# How an antibody meets the loop-rich face of a cupredoxin

## The starting interface

The target is a cupredoxin domain-containing protein from Hoeflea, and the binder is an antibody Fv with a heavy and a light chain. Every structure and every change in binding described here is a model's prediction, not an observation. Antibody residues are numbered sequentially along each chain, not by a standard antibody scheme.

Target sequence: MSSITRRQFGGVLAAGCAGLLLGAREGRAATTHQIEIKSFHFKPERLVIKAGDTVEWVNHDIAPHTATADDKSWDTKTLRKNKSGSITFADAGTQTYYCKFHRKMVGEIIIE

Starting design: VH: QVQLQQPGAELVQPGTSVRLSCKASGYTFASNAMHWVKQRPGQGLEWIGEILPAIGRVNYNEKFKTKATLTVDKSSSTAYMQLSSLTSEDSAVYYCTRAGPGDIGSDYWGQGTLVTVSA VL: DIQMTQSPASLSASVGETVTITCRASGNTVYGVAWYQQKQGKSPQLLVYNKNNLADGVPSRFSGSESGTQYSLKINSLQPEDFGSYYCQHLGRRTDTFGSGTKLELK

This is the structural model for those sequences.
Amino acid sequence: MSSITRRQFGGVLAAGCAGLLLGAREGRAATTHQIEIKSFHFKPERLVIKAGDTVEWVNHDIAPHTATADDKSWDTKTLRKNKSGSITFADAGTQTYYCKFHRKMVGEIIIE
Amino acid sequence: QVQLQQPGAELVQPGTSVRLSCKASGYTFASNAMHWVKQRPGQGLEWIGEILPAIGRVNYNEKFKTKATLTVDKSSSTAYMQLSSLTSEDSAVYYCTRAGPGDIGSDYWGQGTLVTVSA
Amino acid sequence: DIQMTQSPASLSASVGETVTITCRASGNTVYGVAWYQQKQGKSPQLLVYNKNNLADGVPSRFSGSESGTQYSLKINSLQPEDFGSYYCQHLGRRTDTFGSGTKLELK
Repeated sequence: MSSITRRQFGGVLAAGCAGLLLGAREGRAATTHQIEIKSFHFKPERLVIKAGDTVEWVNHDIAPHTATADDKSWDTKTLRKNKSGSITFADAGTQTYYCKFHRKMVGEIIIE
Repeated sequence: QVQLQQPGAELVQPGTSVRLSCKASGYTFASNAMHWVKQRPGQGLEWIGEILPAIGRVNYNEKFKTKATLTVDKSSSTAYMQLSSLTSEDSAVYYCTRAGPGDIGSDYWGQGTLVTVSA
Repeated sequence: DIQMTQSPASLSASVGETVTITCRASGNTVYGVAWYQQKQGKSPQLLVYNKNNLADGVPSRFSGSESGTQYSLKINSLQPEDFGSYYCQHLGRRTDTFGSGTKLELK
């Protein structure tokens, strides 16, 4: 039940920064989105988030599952029944992923 | 110790349907996907599709999506494939095969069922 | 869908020779390929998976390799029991496509 966080801080600051200059980091609260793992399915299978947001997977199945990036860049590790794991997505793009135990359990995170 | 038992042959008439069976033993049936593969005489292997027995989820090769129907009976540890609207193109050996742990390839194969569609 | 182009379609070789069979994927393969051997009149059997992992009971003269979208099966010092057909299989997100096969025959 560990989360792997990757963060990238931009050098660009919000235009209204009162003289503080810490990129978009200052003006935004990150959102945590939830994906349920149930019946060998990621629900929702496709999720759209903003860069800097966090996704939490919660396993409702008795069987163990993971959410593992197709390119292996991130992995929730094994989630047993009722356990959760989180990943923070710093960069825009599309992340496709799967369950290491059940290769055809697939999902997609679209980071805008 | 893992075994996938298939009947050796089925002789069927054109235009009918046939249901092929694959009885699994020696492992927990629900834990692994079951795949089906076609091989015409003297030809290569064609992946038909797979079924995850725990929930009945199926993925098909598009070529076979209207030809084949995959089901399971968990209580008897048996996978089934029904082939519909049979033609001579369906005469082949049909294998069931188990996806290995992590779904990394087919580690156990049935002996195959020879389906002959007679005129 | 990813297509797997397997070559050669047939290959004649002598016992003791080393041969290589190749599959090329039409695009990136996320989960790689598996390799199978099928002896005449028998079911296919898994040889190699996940790059260069040998299935149980497969002799060490078999090896797999990957470079970009090209996948190779190498058989060192061919033995009489190695003649037969060989298939690669793409392990995809939705479908698992086989290559067209290579028939390895005794010269």

The antibody sits over target loops that carry Phe40, Asp70, Lys72 and the stretch from Lys100 to Met105. This surface is mostly positive, with Asp70 as an acidic exception and Phe40 as a greasy patch. Heavy CDR-H2 covers Phe40 with Leu52, Ala54 and Ile55, while heavy Glu50 pairs with Lys104. On the light chain, Arg93 forms a salt bridge with Asp70, and Asp96 does the same with Arg103 and Lys104. This design is the first parent, meaning the best design so far, from which the next is made.

## Light-chain loops around Asp70 and Arg103

The first design has three replacements: serine in place of heavy Asn59, glutamine in place of light Tyr31 and aspartate in place of light Leu91. Asn59 only grazes the target's Lys104. Tyr31 hydrogen-bonds to Asp70 and lies against Tyr98 and Arg103, and Leu91 rests on Arg103. The design scores far below the parent, which stays. The model gives no reliable placement for the new side chains, so new contacts cannot be read. Losing the nonpolar contact of Leu91 may contribute.

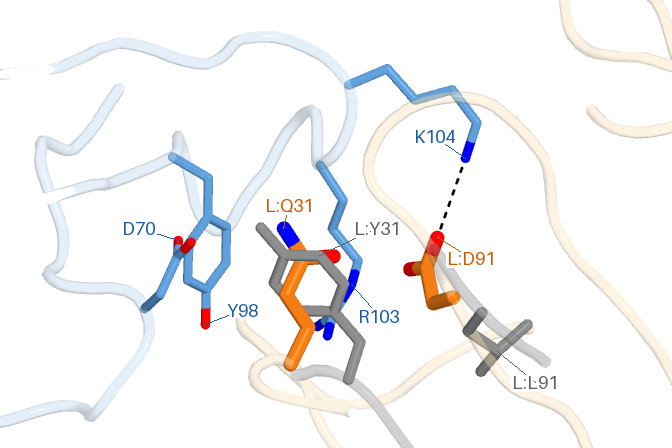
Glutamine in place of light Tyr31 and aspartate in place of light Leu91, near target Asp70, Tyr98, Arg103 and Lys104, with old side chains gray, new ones orange and target residues blue. These views use one predicted model apiece and draw its polar contacts as dashes; the text goes by what most predictions agree on, which may be fewer bonds.

The next design puts leucine in place of heavy Arg57 and glutamine in place of light Asp96. Arg57 hydrogen-bonds to His41 and to the backbone of Phe40; Asp96 holds its two salt bridges. Computed binding goes down by a large margin, and the parent is kept. Again the pose is unreliable. A likely factor is that neither new side chain carries a charge, so neither can replace the ionic character of the old one.

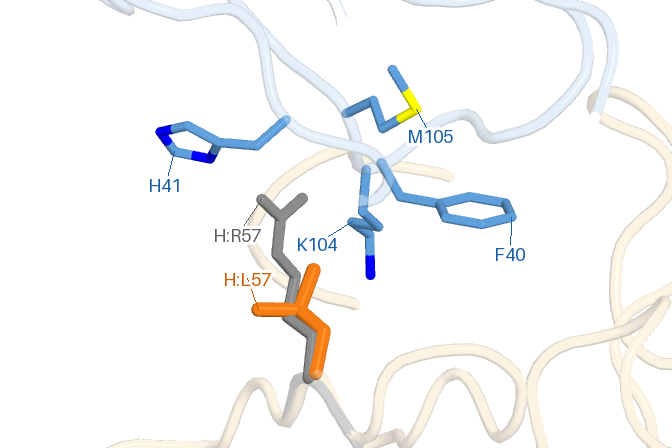
Leucine in place of heavy Arg57, laid onto the earlier design's pose, near target Phe40, His41, Lys104 and Met105.

## The tip of CDR-H3 and its neighbors

Two replacements now fall in heavy CDR-H3: phenylalanine in place of Pro101 and glutamine in place of Ile104. Neither old residue has a steady contact with the target. The pair is predicted to improve binding plainly, and this design becomes the parent. Heavy Phe101 now lies against the target's Lys100 and Phe101, while Gln104 still touches nothing steadily. The larger aromatic side chain probably helps by filling space that proline left open. Elsewhere, heavy Trp47 gains contact with Lys104 as heavy Glu50 loses its salt bridge there.

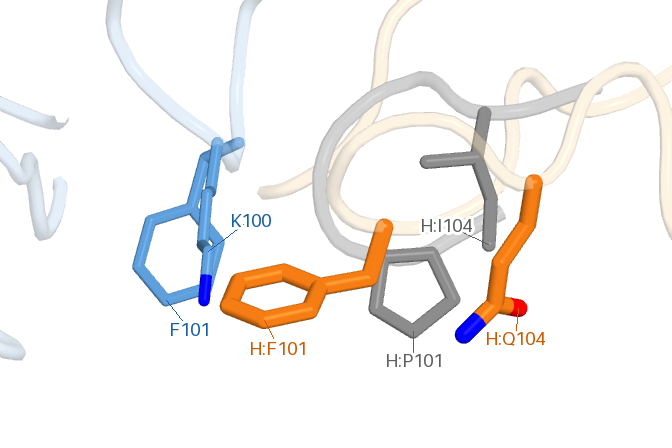
Phenylalanine in place of heavy Pro101 and glutamine in place of heavy Ile104, with the old binder laid onto the new pose, near target Lys100 and Phe101.

Another design has asparagine in place of heavy Ser31 and valine in place of light Arg94. The backbone of Ser31 hydrogen-bonds to the target's His102, and Arg94 makes only slight contact with Lys104. Computed binding is about level with the parent, which remains. Asn31 keeps the backbone bond and adds contact with Pro64; Val94 is as marginal as the arginine was. A bond made by the backbone need not depend on the side chain, which may explain the small effect.

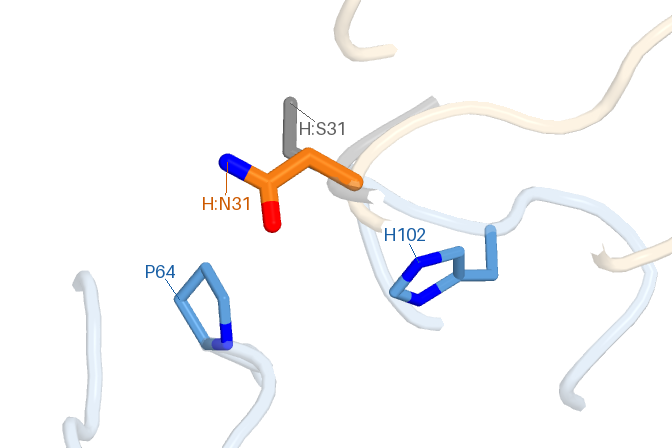
Asparagine in place of heavy Ser31, near target Pro64 and His102.

Glutamate in place of heavy Asp103 comes together with lysine in place of light Leu91. In this parent, Asp103 forms a salt bridge with the target's Lys72, and Leu91 rests on Arg103. The design scores far below the parent and is dropped, with no trustworthy pose to inspect. Lysine at light 91 would bring a positive charge toward Arg103, a plausible source of repulsion.

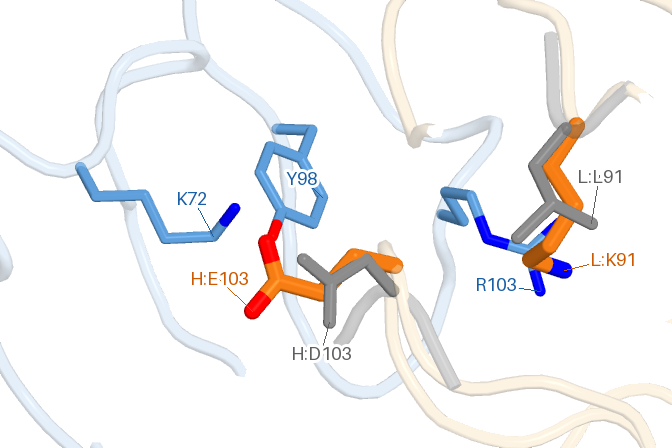
Glutamate in place of heavy Asp103 and lysine in place of light Leu91, laid onto the earlier design's pose, near target Lys72, Tyr98 and Arg103.

Next, aspartate takes the place of heavy Ala30, which grazes His102, and tyrosine the place of heavy Phe101, which lies on the target's Lys100 and Phe101. Predicted binding is essentially unchanged, so the parent stays. Both positions keep their earlier contacts. Tyrosine retains an aromatic ring, which probably lets it stand in for phenylalanine.

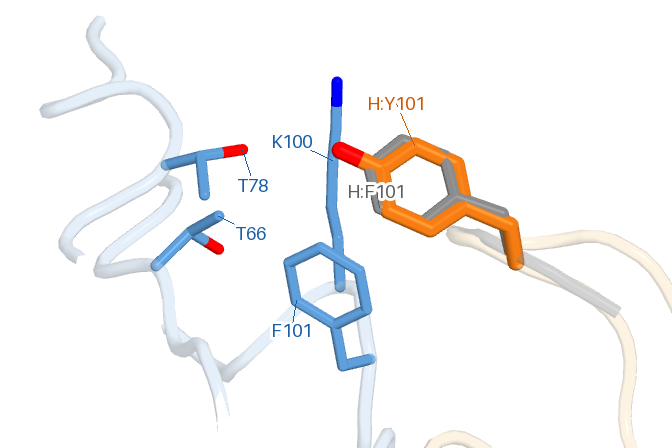
Tyrosine in place of heavy Phe101, near target Thr66, Thr78, Lys100 and Phe101.

The following design has arginine in place of heavy Gly102 and glutamate in place of light Asp96. Gly102 shares a backbone-to-backbone hydrogen bond with Lys100, and Asp96 bridges to Arg103 and Lys104. The change is predicted to impair binding, and the parent is retained. Yet the backbone bond and both salt bridges survive. What disappears is the contact of heavy Phe101 with Lys100, perhaps because Arg102 adds a positive charge near that lysine.

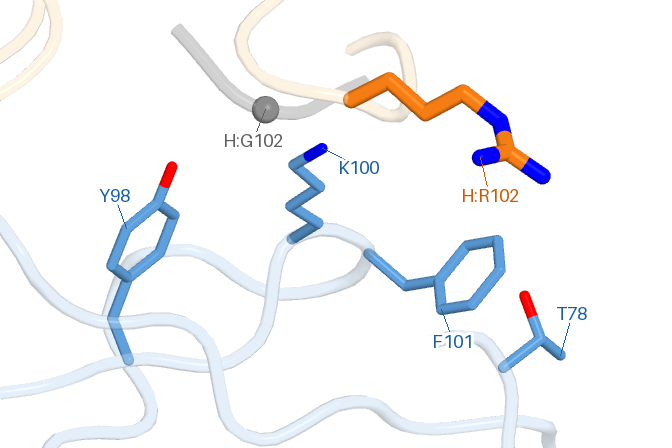
Arginine in place of heavy Gly102, near target Thr78, Tyr98, Lys100 and Phe101.

Alanine in place of heavy Gly102 is paired with proline in place of light Thr95, a residue that only brushes Lys104. Gly102 still holds its backbone bond to Lys100 beforehand. Computed binding falls far below the parent's, and the design is not carried forward. The model offers no dependable pose, and the earlier contacts do not explain so large a drop.

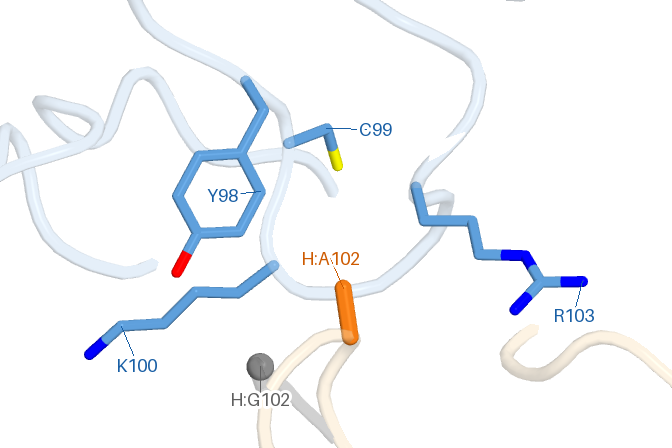
Alanine in place of heavy Gly102, near target Tyr98, Cys99, Lys100 and Arg103.

## CDR-H2 over Phe40, and light Tyr31

Here aspartate replaces heavy Ile55, which covers the target's Phe40, and histidine replaces light Asn50, which has a faint contact with Lys72. The design scores far below the parent, which stays. Asp55 still reaches Phe40, and His50 is as marginal as before. A charged side chain is a poor partner for a greasy ring, which may be part of the cost.

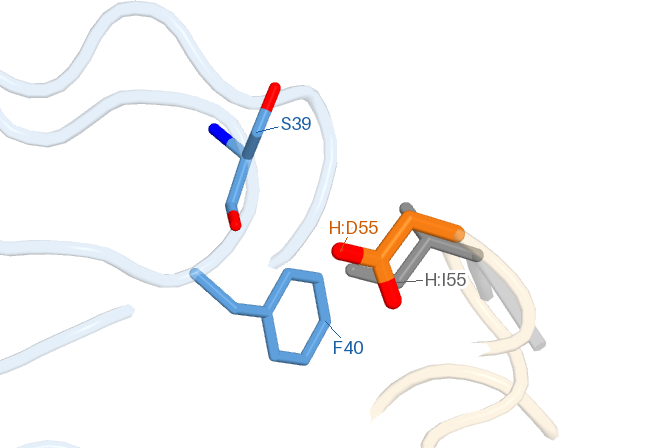
Aspartate in place of heavy Ile55, near target Ser39 and Phe40.

Three replacements come next: tyrosine in place of heavy Ala33, valine in place of heavy Ile55 and arginine in place of light Tyr31. Ala33 scarcely meets the target's Phe101, Ile55 covers Phe40, and Tyr31 lies against Tyr98 and Arg103. Together they are predicted to improve binding plainly, and the design becomes the parent. Heavy Tyr33 now contacts His102 and Lys104 and hydrogen-bonds to the backbone of Met105. Val55 touches Ser39 as well as Phe40. Light Arg31 forms a salt bridge with Asp70 and hydrogen-bonds to the backbone of Arg103, despite the like charge nearby. The new pairing with Asp70 probably helps, though the three effects cannot be separated.

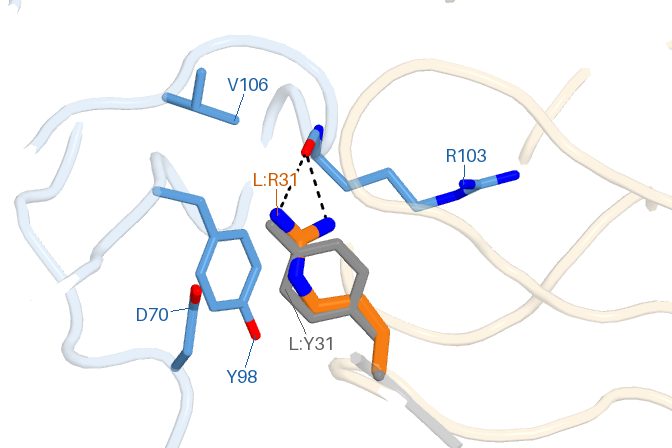
Arginine in place of light Tyr31, near target Asp70, Tyr98, Arg103 and Val106.

## CDR-H3 over Lys72, Tyr98 and Phe101

Glutamate in place of heavy Asn59 joins tyrosine in place of heavy Asp103. Asn59 grazes Lys104, while Asp103 pairs with Lys72 and hydrogen-bonds to Tyr98. Computed binding goes down, and the parent holds. Glu59 finds no steady partner. Tyr103 keeps the bond to Tyr98 and lies against Lys72, but it has no negative charge to offer that lysine, a likely part of the loss.

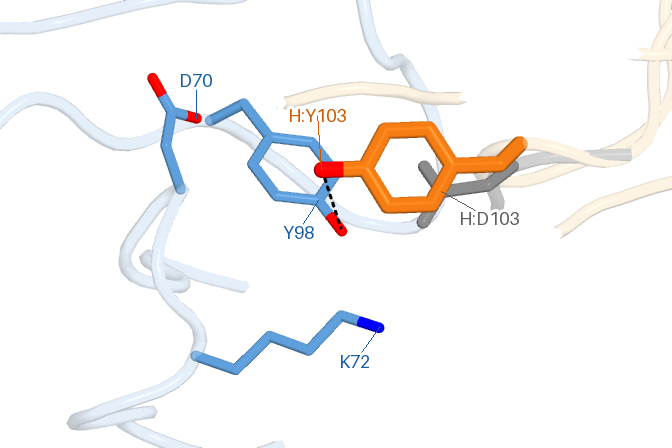
Tyrosine in place of heavy Asp103, near target Asp70, Lys72 and Tyr98.

Leucine now stands in place of heavy Phe101, which rests on the target's Phe101, and asparagine in place of light Thr95, still a marginal neighbor of Lys104. The design scores below the parent and is set aside. Leu101 keeps its contact with the target's Phe101, and Asn95 stays marginal. Leucine is nonpolar but not aromatic, so a weaker match with that ring is one possible reason.

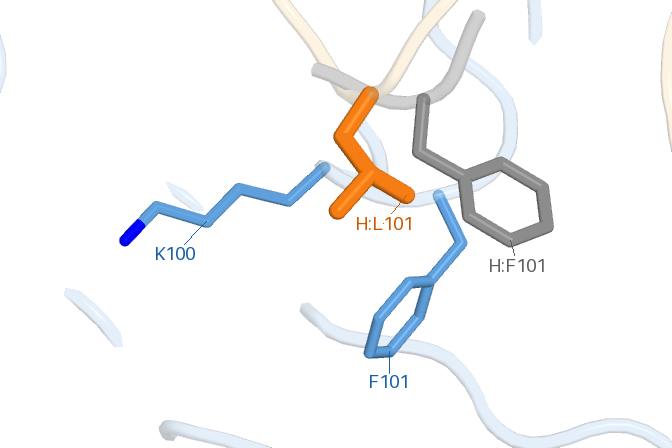
Leucine in place of heavy Phe101, near target Lys100 and Phe101.

## CDR-H2, CDR-H1 and the light-chain edge

This design places isoleucine at both heavy Leu52, which covers Phe40, and light Leu91, which rests on Arg103; lysine takes the place of light Gly92, which skims Arg103 and Lys104. Binding is predicted to be far weaker, so the parent remains. Both isoleucines keep the old contacts, but the backbone bond from light Arg94 to Lys104 is gone. Lys92 puts another positive charge beside Lys104, which may be harmful.

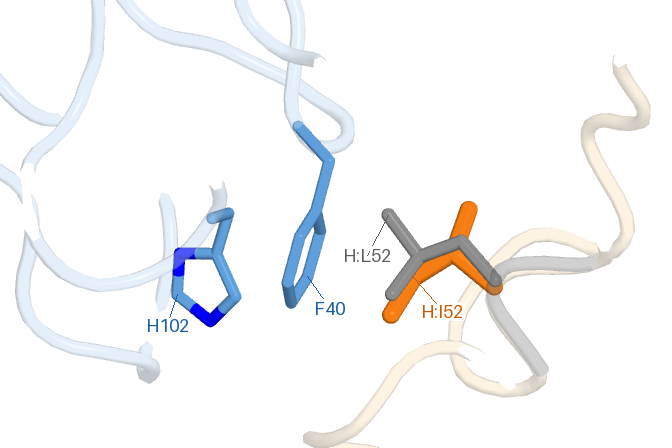
Isoleucine in place of heavy Leu52, near target Phe40 and His102.

Isoleucine in place of heavy Val55 is combined with proline in place of heavy Phe101. Val55 touches Ser39 and Phe40; Phe101 rests on the target's Phe101. Computed binding drops below the parent's, and the parent stays. Ile55 keeps Phe40 but not Ser39, and Pro101 has no steady contact. The missing aromatic surface at 101 is a reasonable suspect.

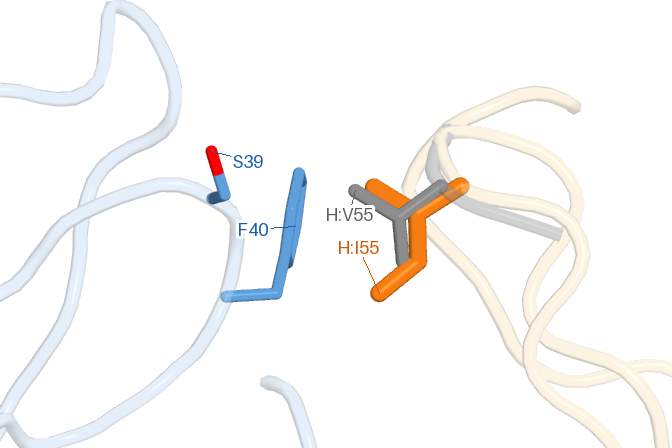
Isoleucine in place of heavy Val55, near target Ser39 and Phe40.

Alanine in place of heavy Ser31 accompanies asparagine in place of heavy Asp103. The backbone of Ser31 bonds to His102, and Asp103 serves both Lys72 and Tyr98. The pair is predicted to impair binding and is not kept. Ala31 preserves the backbone bond, and Asn103 still bonds to Tyr98. The salt bridge to Lys72 is lost, as expected for a neutral side chain, and this may account for much of the decline.

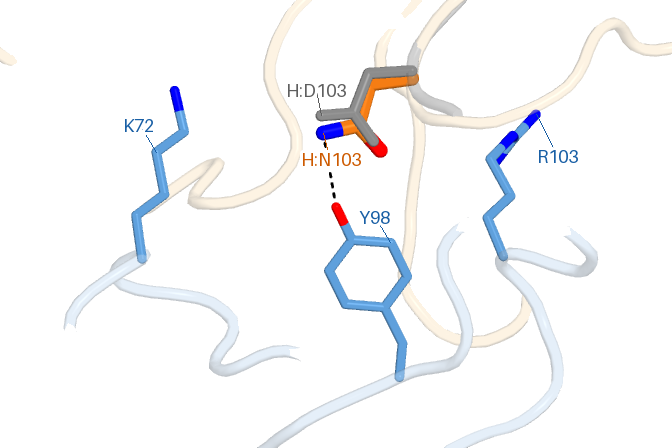
Asparagine in place of heavy Asp103, near target Lys72, Tyr98 and Arg103.

## CDR-H3 at Lys100, and the two light-chain arginines

Leucine in place of heavy Gly102 is joined by isoleucine in place of light Thr95. Gly102 has its backbone bond to Lys100, and Thr95 merely brushes Lys104. The design scores above the parent by a plain margin and takes its place. Leu102 keeps the backbone bond and adds side-chain contact with Lys100, while Ile95 stays marginal. The added nonpolar surface of leucine may help, but isoleucine's share is unknown.

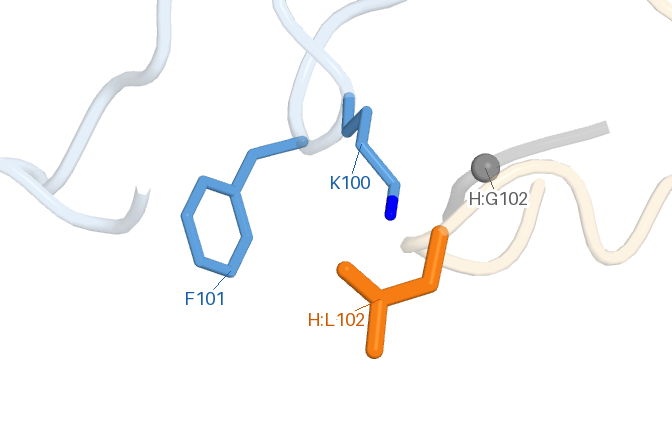
Leucine in place of heavy Gly102, near target Lys100 and Phe101.

Tyrosine replaces both heavy Val55, on Ser39 and Phe40, and heavy Phe101, on the target's Phe101. Threonine replaces light Arg31, which pairs with Asp70, touches Tyr98 and bonds to the backbone of Arg103. Computed binding goes down sharply, and the parent is kept. Tyr55 gains a hydrogen bond to Ser39, and Tyr101 holds its contact. Thr31 touches only Arg103; being uncharged, it cannot pair with Asp70, a probable part of the cost.

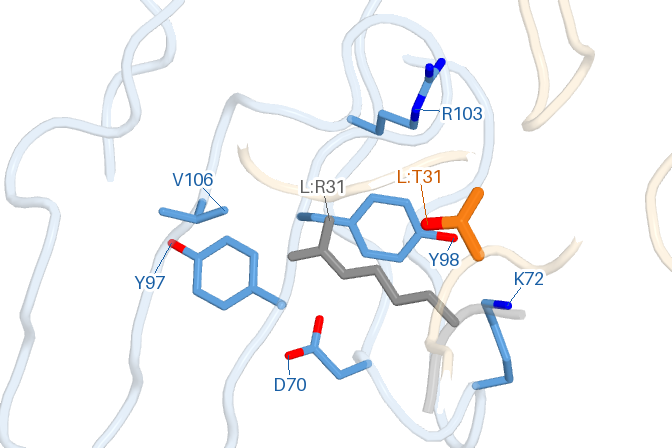
Threonine in place of light Arg31, near target Asp70, Lys72, Tyr97, Tyr98, Arg103 and Val106.

Another design has asparagine in place of heavy Phe101, methionine in place of heavy Asp103 and threonine in place of light Arg93. Phe101 rests on the target's Phe101, and Asp103 serves Lys72 and Tyr98. Arg93 pairs with Asp70, lies on Thr96 and Val106, and bonds to the backbone of Gly107. The design scores far below the parent, which stands. Asn101 and Met103 keep some contact, but Thr93 only skims Arg103 and Lys104. Two charged partnerships vanish at once, which plausibly explains much of the fall.

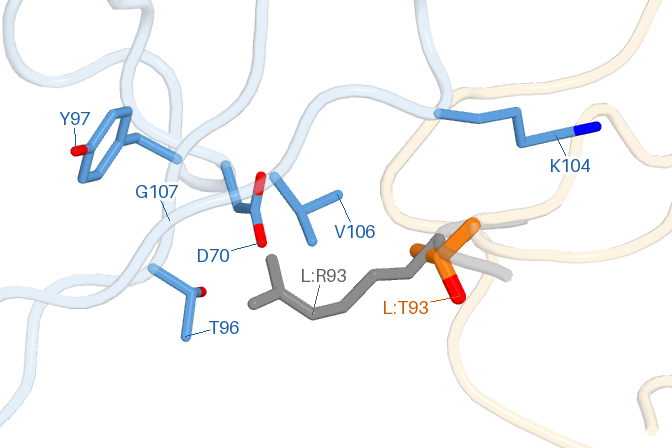
Threonine in place of light Arg93, near target Asp70, Thr96, Tyr97, Lys104, Val106 and Gly107.

## The best design as a whole

The best design overall is the one that brought in heavy Leu102 and light Ile95. It also carries heavy Tyr33, Val55, Phe101 and Gln104, and light Arg31. Its predicted binding is far better than the starting design's, and the model is confident of its interface.

Final design: VH: QVQLQQPGAELVQPGTSVRLSCKASGYTFASNYMHWVKQRPGQGLEWIGEILPAVGRVNYNEKFKTKATLTVDKSSSTAYMQLSSLTSEDSAVYYCTRAGFLDQGSDYWGQGTLVTVSA VL: DIQMTQSPASLSASVGETVTITCRASGNTVRGVAWYQQKQGKSPQLLVYNKNNLADGVPSRFSGSESGTQYSLKINSLQPEDFGSYYCQHLGRRIDTFGSGTKLELK

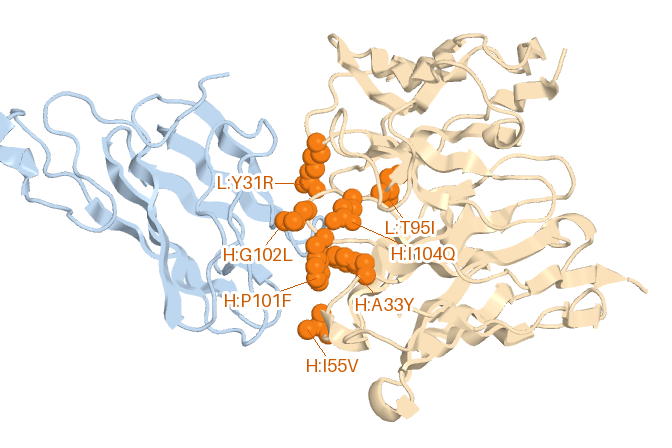
The whole final complex, with the target pale blue, the binder pale orange and the side chains that differ from the start shown as orange spheres.

## What this target wants from a binder

The predictions favor matching charge to charge. Light Arg93 and Arg31 suit Asp70, while heavy Asp103 suits Lys72. Every replacement tried at heavy 103 accompanies a drop, even glutamate, though always with other changes. Light Asp96 suits Arg103 and Lys104; glutamate keeps those bridges, but its design still scores lower.

In CDR-H3, heavy 101 favors an aromatic side chain: phenylalanine or, in one nearly neutral design, tyrosine. Leucine, proline and asparagine all appear in weaker designs. Heavy 102 seems to accept leucine beside Lys100, whereas the designs with arginine or alanine there do worse.

Around Phe40, the predictions favor keeping heavy Leu52 and a compact nonpolar residue such as valine at heavy 55, with Arg57 retained alongside. Light Leu91 also looks worth keeping, since all three designs that change it fall far behind. Heavy Tyr33 belongs to an improved design, but its own contribution is not isolated.

What to avoid, on this evidence, is extra positive charge near Lys100, Arg103 or Lys104 without an acidic partner such as Asp70, a charged residue over Phe40, and neutral replacements where a salt bridge already holds. Because most replacements were tested in combination, these remain modelled tendencies rather than settled rules.